Mutating a nanobody against YqeC

The target is the bacterial 6-phosphogluconate dehydrogenase YqeC, possibly just one domain of it: MQLGMIGLGRMGANMVRRLIKQGHRSVVFDSSSKAVEELVREKAEGSTSLEDLVAKLEKPRAVWLMVPAAEQKDRSVAAHAG

The starting nanobody, numbered sequentially along its chain, is: QVQLVESGGGLVQAGGSLRLSCAASGRTSGIAVMGWFRQAPGKEREFVAAIIRSIDGTYYADSVKGRFTISRDNAKNTVYLQMNSLKPEDTAVYYCAALYGGYGMILGAGGYDYWGQGTQVTVSS

Modelled complex:
């Protein structure tokens, strides 16, 4: 399984690490090049932009977003809707 | 909490252009991604394009890349889909969708929290 990850803060990076530990592949992007480089050292595939990330994904493509937001989802509503 | 209203659909000849609009209202500051999906009769709703607020990044389905452009006007809380070089296979109901908060799958309909009612686009040969 291959997953694109946008946003490599604590939560996003930890999700990528779990995927890699489980034998999955991840293409990663963050506005911080240091965050990308750190995960590349841990066997993620880095990217330099959203377009670069998408170009490196095999079809069917799956991309997860994990970025700061002004407001977060109500977790009970998100679980019900989702 | 968030309402989305699409406009701009209609009938157009193959090779023509249309511009769809999606006006967002309510608690719009919490929207992380605005996306366009489409559904043709007898088919599942499919991803078309998305714009990610935090990185000002755009992404397109392969079937529309190079022909469609998503853009936004933050002052109006409106997202546009410019559709050029239209083909009969682009005929569908086009839906605007919003991913609220900072996390979710952006290429599947199940990742989006709010939906418009859709606008019909019909491309004739």
């Amino acid at each position: 399984m291959q997953l694109g990850m946008i946003g490599l803060g604590r939560m996003g990076a930890n999700m990528v690490r779990r995927l890699i530990k489980q034998g999955h592949r991840s293409v990663v992007f963050d506005s911080s090049s240091k965050a990308v480089e750190e995960l590349v050292r841990e066997k993620a595939e880095g990217s330099t932009s959203l377009e670069d990330l998408v170009a490196k994904l095999e079809k069917p493509r799956a991309v997860w977003l994990m970025v700061p937001a002004a407001e977060q989802k109500d977790r009970s509503v998100a679980a019900h809707a989702g | 909490q968030v309402q989305l209203v699409e406009s701009g659909g209609g009938l157009v000849q193959a090779g023509g252009s249309l511009r769809l609009s999606c006006a967002a209202s309510g608690r719009t500051s919490g929207i992380a991604v605005m996306g366009w999906f489409r559904q043709a009769p007898g088919k599942e709703r499919e991803f078309v394009a998305a714009i990610i607020r935090s990185i000002d990044g755009t992404y397109y389905a392969d079937s529309v890349k190079g022909r469609f452009t998503i853009s936004r006007d933050n002052a109006k809380n409106t997202v546009y889909l410019q559709m050029n070089s239209l083909k009969p296979e682009d005929t569908a109901v086009y839906y605007c969708a919003a991913l609220y908060g900072g996390y979710g799958m952006i290429l599947g309909a199940g990742g989006y929290d709010y939906w418009g009612q859709g606008t019909q686009v019909t491309v004739s040969s």

All structures and binding effects described here come from computation, and none has been measured.

Q: The nanobody's Y103, in the CDR3 loop, rests against target W64, M66 and K73 and makes a backbone hydrogen bond with K73. What does Y103Q do?

A: Predicted affinity is higher, and this design becomes the baseline for further mutations. Glutamine keeps the packing with W64 and M66 but lets go of K73, which binder Y100 now touches. An aromatic ring appears unnecessary at 103.

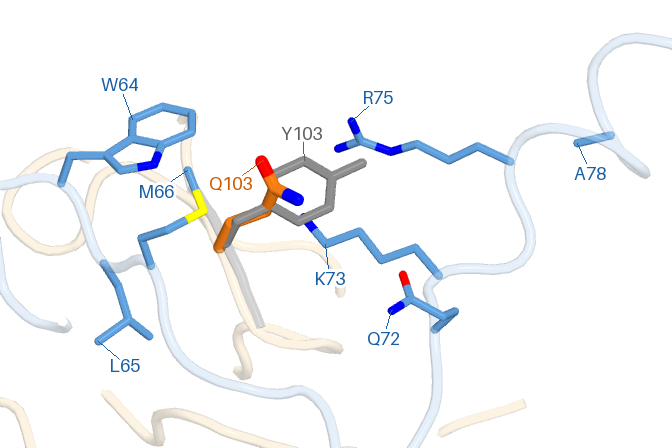
Y103Q near target W64, M66 and K73, with the old side chain gray, the new one orange and target residues blue. Dashes in these pictures mark polar contacts in a single prediction; the text counts only contacts that most of the models share.

Q: In CDR2, binder Y59 touches target V54 and hydrogen-bonds to R61. How does Y59W fare?

A: It comes out ahead in the prediction and is carried forward. Tryptophan gives up the hydrogen bond and spreads across target L53, V54, L57 and V63. Covering this nonpolar patch may explain its edge over tyrosine, though that need not mean the position requires bulk.

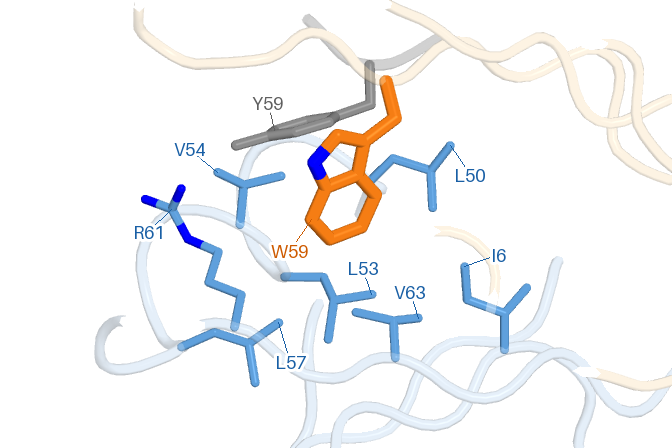
Y59W beside target L53, V54, L57, R61 and V63.

Q: Binder R53 in CDR2 only grazes target A70, while G102 in CDR3 shares a backbone hydrogen bond with target V67. What happens with R53K+G102S?

A: Predicted affinity is lower, so the baseline stands. K53 finds no lasting partner, and S102 keeps the backbone bond while leaning on V67. Binder I52 gains contact with target L65, but binder R27 loses its salt bridge to target E71, and binder I55 leaves target F29. Either mutation could be responsible.

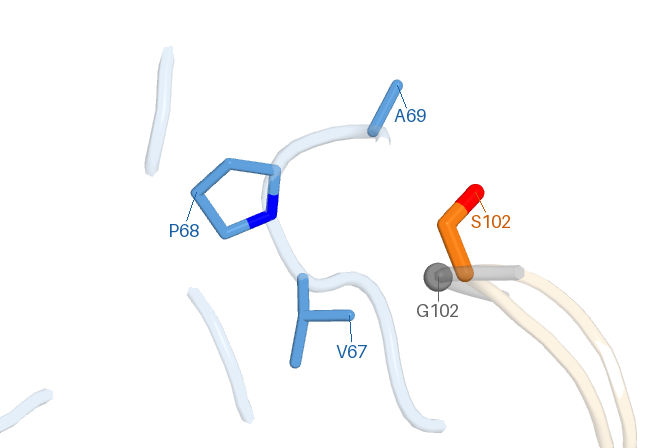
G102S next to target V67, P68 and A69.

Q: Binder W59 covers target L53, V54, L57 and V63, and M105 in CDR3 nestles among target L3, A62, V63 and W64. What about W59Y+M105N?

A: This design falls far behind in the prediction. Y59 touches target L50 and V54, N105 retains only W64, and binder Q103 loses W64. Tyrosine has already trailed tryptophan at 59, and putting a short, polar asparagine into methionine's greasy surroundings probably adds to the cost.

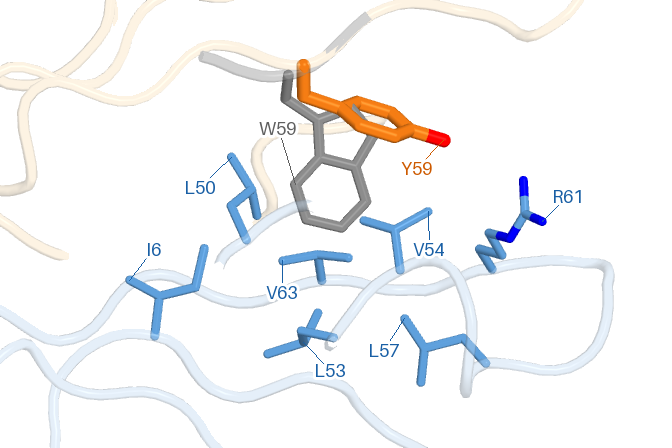
W59Y among target L50, L53, V54, L57 and V63.

Q: Binder Y114, at the end of CDR3, has no consistent contact with the target. What is the effect of Y114N?

A: Predicted affinity is lower than the baseline's. N114 makes no steady contact either, yet target E71 loses its salt bridge with binder R27 and its hydrogen bond with binder Y100, while binder M105 slips off target L3. The tyrosine may help indirectly by supporting the loop's shape.

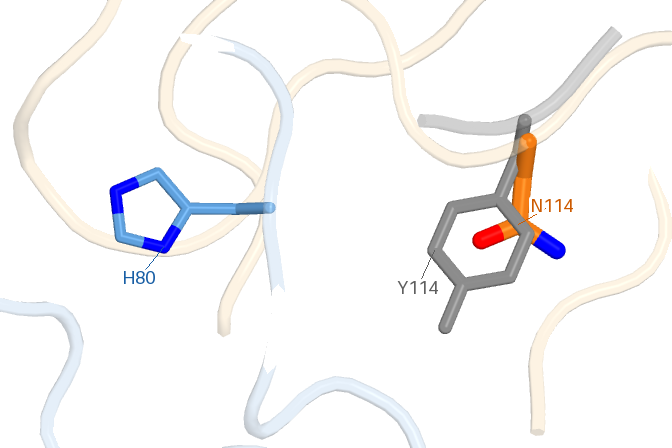
Y114N shown with target H80.

Q: Binder G102 meets target V67 through a bond between their backbones. How does G102K compare?

A: It comes out behind in the prediction. Lysine preserves that bond and lies against V67, but the nanobody shifts on the target. Binder I52 reaches target L65 and binder Q103 hydrogen-bonds to target W64, while binder R27 and Y100 lose their polar links to target E71. A side chain here may be hard to accommodate.

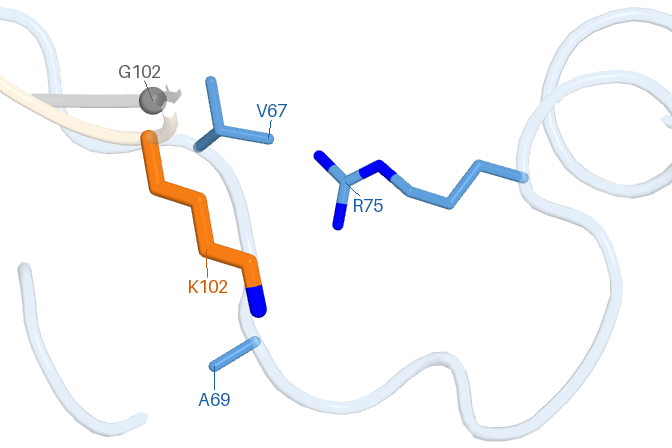
G102K near target V67, A69 and R75, with the old binder overlaid on the new pose.

Q: Binder D113 in CDR3 forms a salt bridge with target K73. What follows from D113P?

A: Predicted affinity is far lower. The nanobody cannot be placed reliably, so there are no new contacts to interpret. Proline removes the negative charge and restricts the backbone, and either change could unsettle CDR3.

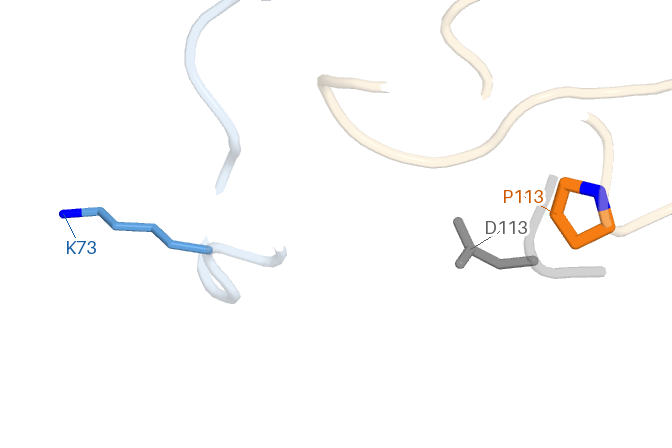
D113P shown with target K73.

Q: Binder Q103 lies against target W64 and M66, and binder M105 against target L3, A62, V63 and W64. Where does Q103I+M105K land?

A: Behind the baseline in the prediction. Isoleucine keeps glutamine's partners and adds target M11, but lysine holds only W64, and the polar links from binder R27 and Y100 to target E71 disappear. A charge in methionine's nonpolar niche is a plausible cause, although the mutations are not tested separately.

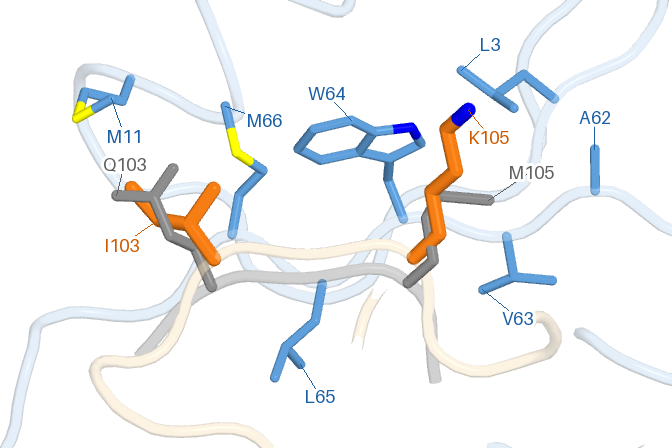
Q103I+M105K among target L3, M11, A62, V63, W64 and M66.

Q: The backbone of binder G104, in CDR3, hydrogen-bonds to that of target L65. What does G104F do?

A: The design comes out far behind in the prediction, with no dependable binding arrangement. In the baseline, binder residues 102, 104 and 106 pair with target V67, L65 and V63 like a neighboring strand in a sheet. A bulky ring probably obstructs that close approach.

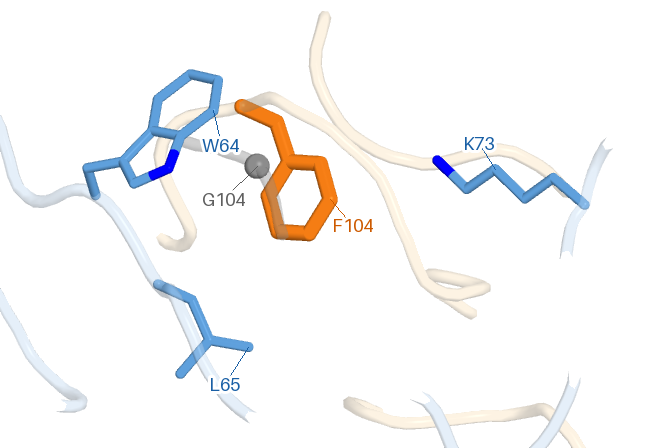
G104F overlaid on the earlier design's pose, near target W64, L65 and K73.

Q: Binder R53 brushes target A70, while Y100 in CDR3 touches target E71 and K73 and hydrogen-bonds to E71. How does R53M+Y100F do?

A: Predicted affinity is about the same, and the baseline is kept. M53 has no stable contact, and binder I55 parts from target F29. F100 cannot make the hydrogen bond but sits against target E71, Q72 and K73. The tyrosine hydroxyl seems dispensable, unless the mutations offset each other.

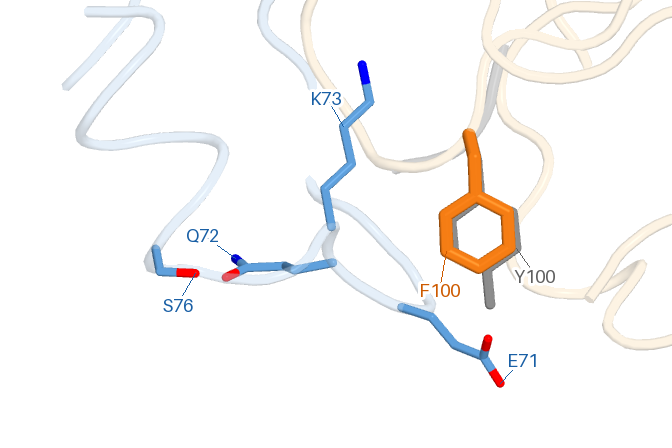
Y100F beside target E71, Q72 and K73.

Q: Binder L107 in CDR3 rests on target R61 and V63. What comes of L107Y?

A: Predicted affinity is much lower. Tyrosine keeps the same partners, but neighboring I106 loses its packing against target V63. Binder W59 trades target L57 for I6, and binder Q103 gains a backbone hydrogen bond with target K73. The larger ring may disturb a fit that suits leucine.

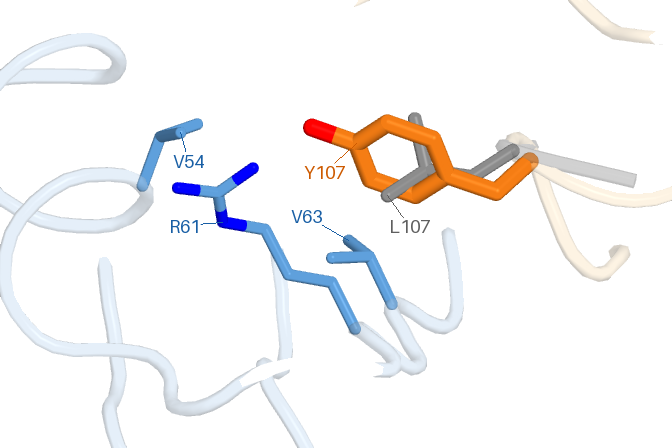
L107Y near target V54, R61 and V63.

Q: Binder W59 spans target L53, V54, L57 and V63. What happens with W59S?

A: It comes out ahead in the prediction and becomes the baseline. Serine touches only target L50, and binder I52 replaces binder I55 against that same leucine. The contacts do not explain the gain. With tryptophan ahead of tyrosine and serine ahead of tryptophan, no simple size rule fits.

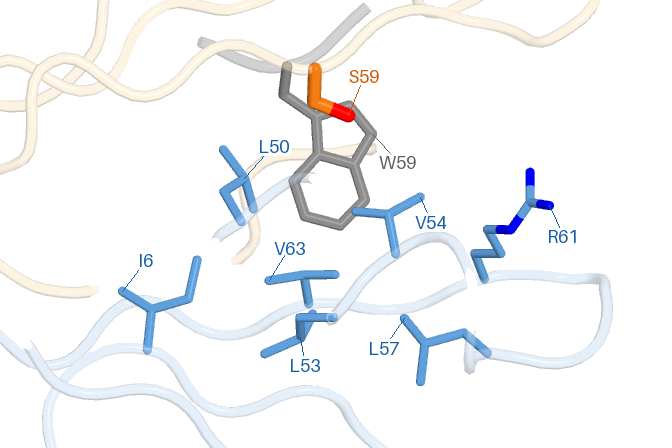
W59S among target L50, L53, V54, L57 and V63.

Q: Binder Q103 contacts target W64 and M66, and binder M105 still sits among target L3, A62, V63 and W64. How does Q103Y+M105N fare?

A: The prediction puts it far behind. Y103 touches only M66, while N105 keeps W64 and hydrogen-bonds to the backbone of V63. That polar bond apparently cannot make up for the nonpolar packing lost at both positions.

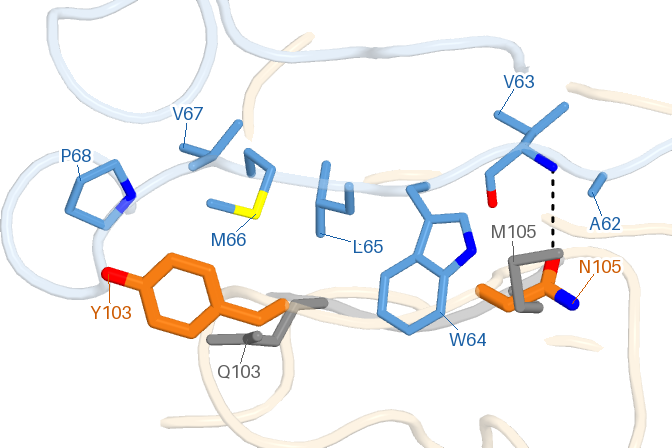
Q103Y+M105N along target A62, V63, W64, L65 and M66.

Q: Binder I52 in CDR2 presses against target L50 and L65, whereas A109 in CDR3 has no regular target partner. What about I52V+A109P?

A: Predicted affinity is higher, and both mutations join the baseline. The shorter valine only skims L50 and L65, and P109 makes no steady contact. However, binder I55 now reaches target I6, and binder I106 reaches target L50. Valine may make room for them, or proline may stiffen CDR3 in a useful shape; this design cannot separate the two.

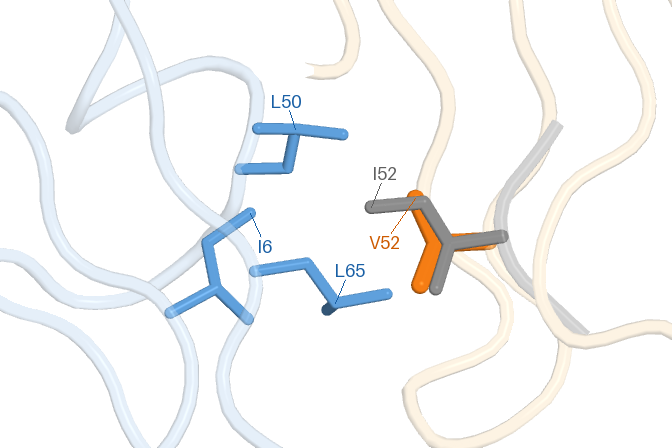
I52V beside target I6, L50 and L65.

Q: In this baseline, binder R53 has no persistent contact with the target. What does R53I change?

A: The prediction is about level, so arginine stays. Isoleucine also fails to engage the target, and binder I55 loses its contact with target I6. Position 53 seems to contribute little directly.

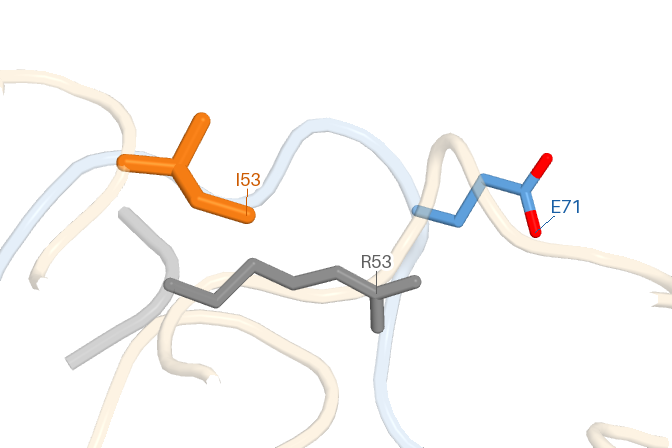
R53I shown with target E71.

Q: Binder G102 still pairs with the backbone of target V67. Where does G102Y land?

A: Its predicted affinity is lower, and glycine is retained. Tyrosine keeps the backbone bond and adds packing with target M66 and V67, while binder V52 settles against target L65. Those contacts do not account for the drop. Since every design replacing G102 trails, the loop may need glycine's small size or backbone freedom.

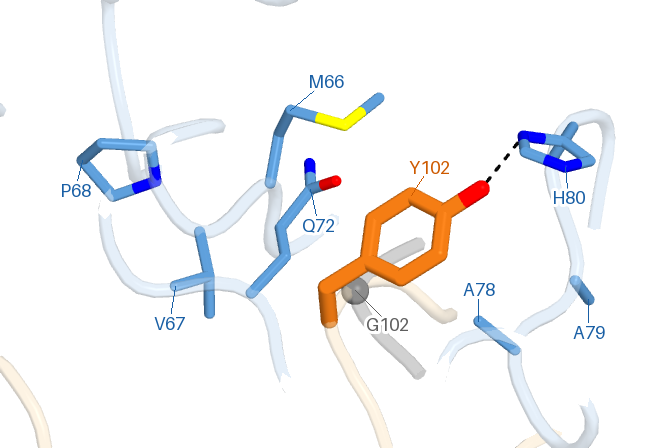
G102Y near target M66, V67, P68 and Q72.

Q: Binder M105 now touches target L3, A62 and W64. What does M105N do alone?

A: It comes out behind in the prediction. Asparagine holds only W64, and binder Q103 loses that residue, though binder L107 picks up target A62. This isolates a cost at 105 and suggests that a long, nonpolar side chain suits the site. The earlier pairs containing M105N fall further, perhaps because of their other mutations, although their baselines differ too.

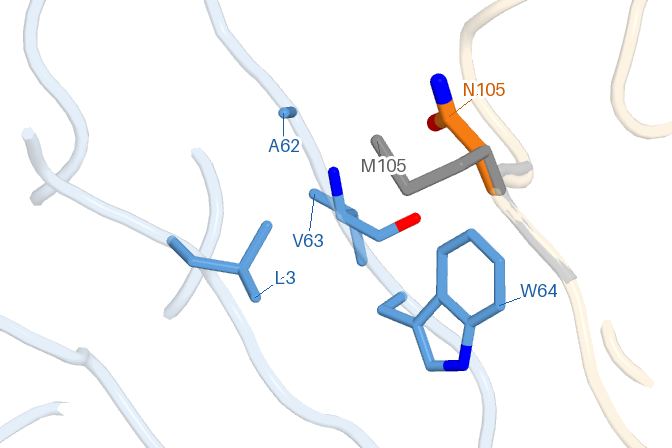
M105N among target L3, A62, V63 and W64.

The best design overall carries I52V+Y59S+Y103Q+A109P. Its interface is modelled with confidence, and its predicted affinity is far higher than the starting nanobody's. Its sequence is: QVQLVESGGGLVQAGGSLRLSCAASGRTSGIAVMGWFRQAPGKEREFVAAIVRSIDGTSYADSVKGRFTISRDNAKNTVYLQMNSLKPEDTAVYYCAALYGGQGMILGPGGYDYWGQGTQVTVSS

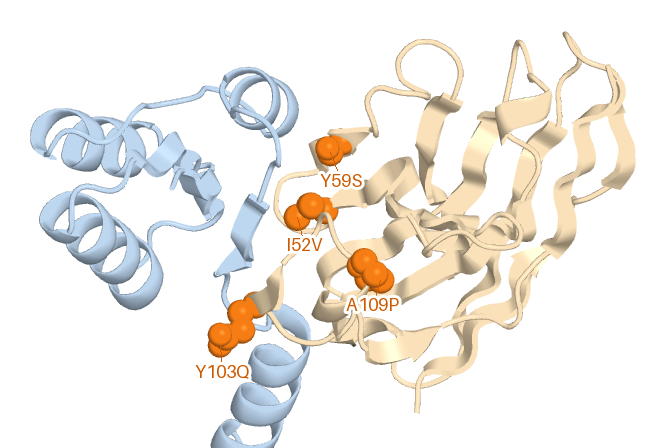
The final complex, with the target pale blue, the binder pale orange and side chains that differ from the start as orange spheres.

For this target, the predictions favor a CDR3 that runs alongside the target's strand, with binder G102, G104 and I106 making backbone hydrogen bonds to target V67, L65 and V63. Glycine is preferred at 102 and 104 over the replacements tried. The side chains around them supply packing: glutamine at 103 against target W64 and M66, flexible, nonpolar methionine at 105 against target L3, A62 and W64, and branched aliphatic residues at 106 and 107 around target V63.

Outside CDR3, binder I55 lies against target I6 and F29, and the framework's acidic D62 forms salt bridges with target K59 and R61, though neither position is varied. Serine is the favored residue at binder 59, valine at 52 and proline at 109 are supported only as a pair, and position 53 looks fairly tolerant.

The predictions argue against adding side chains at binder 102 or 104, placing a polar or probably a charged residue at 105, enlarging 107 to tyrosine, and disturbing the end of CDR3 with D113P or Y114N. They appear to reward an undisturbed fit along the target's strand more than extra contacts around it.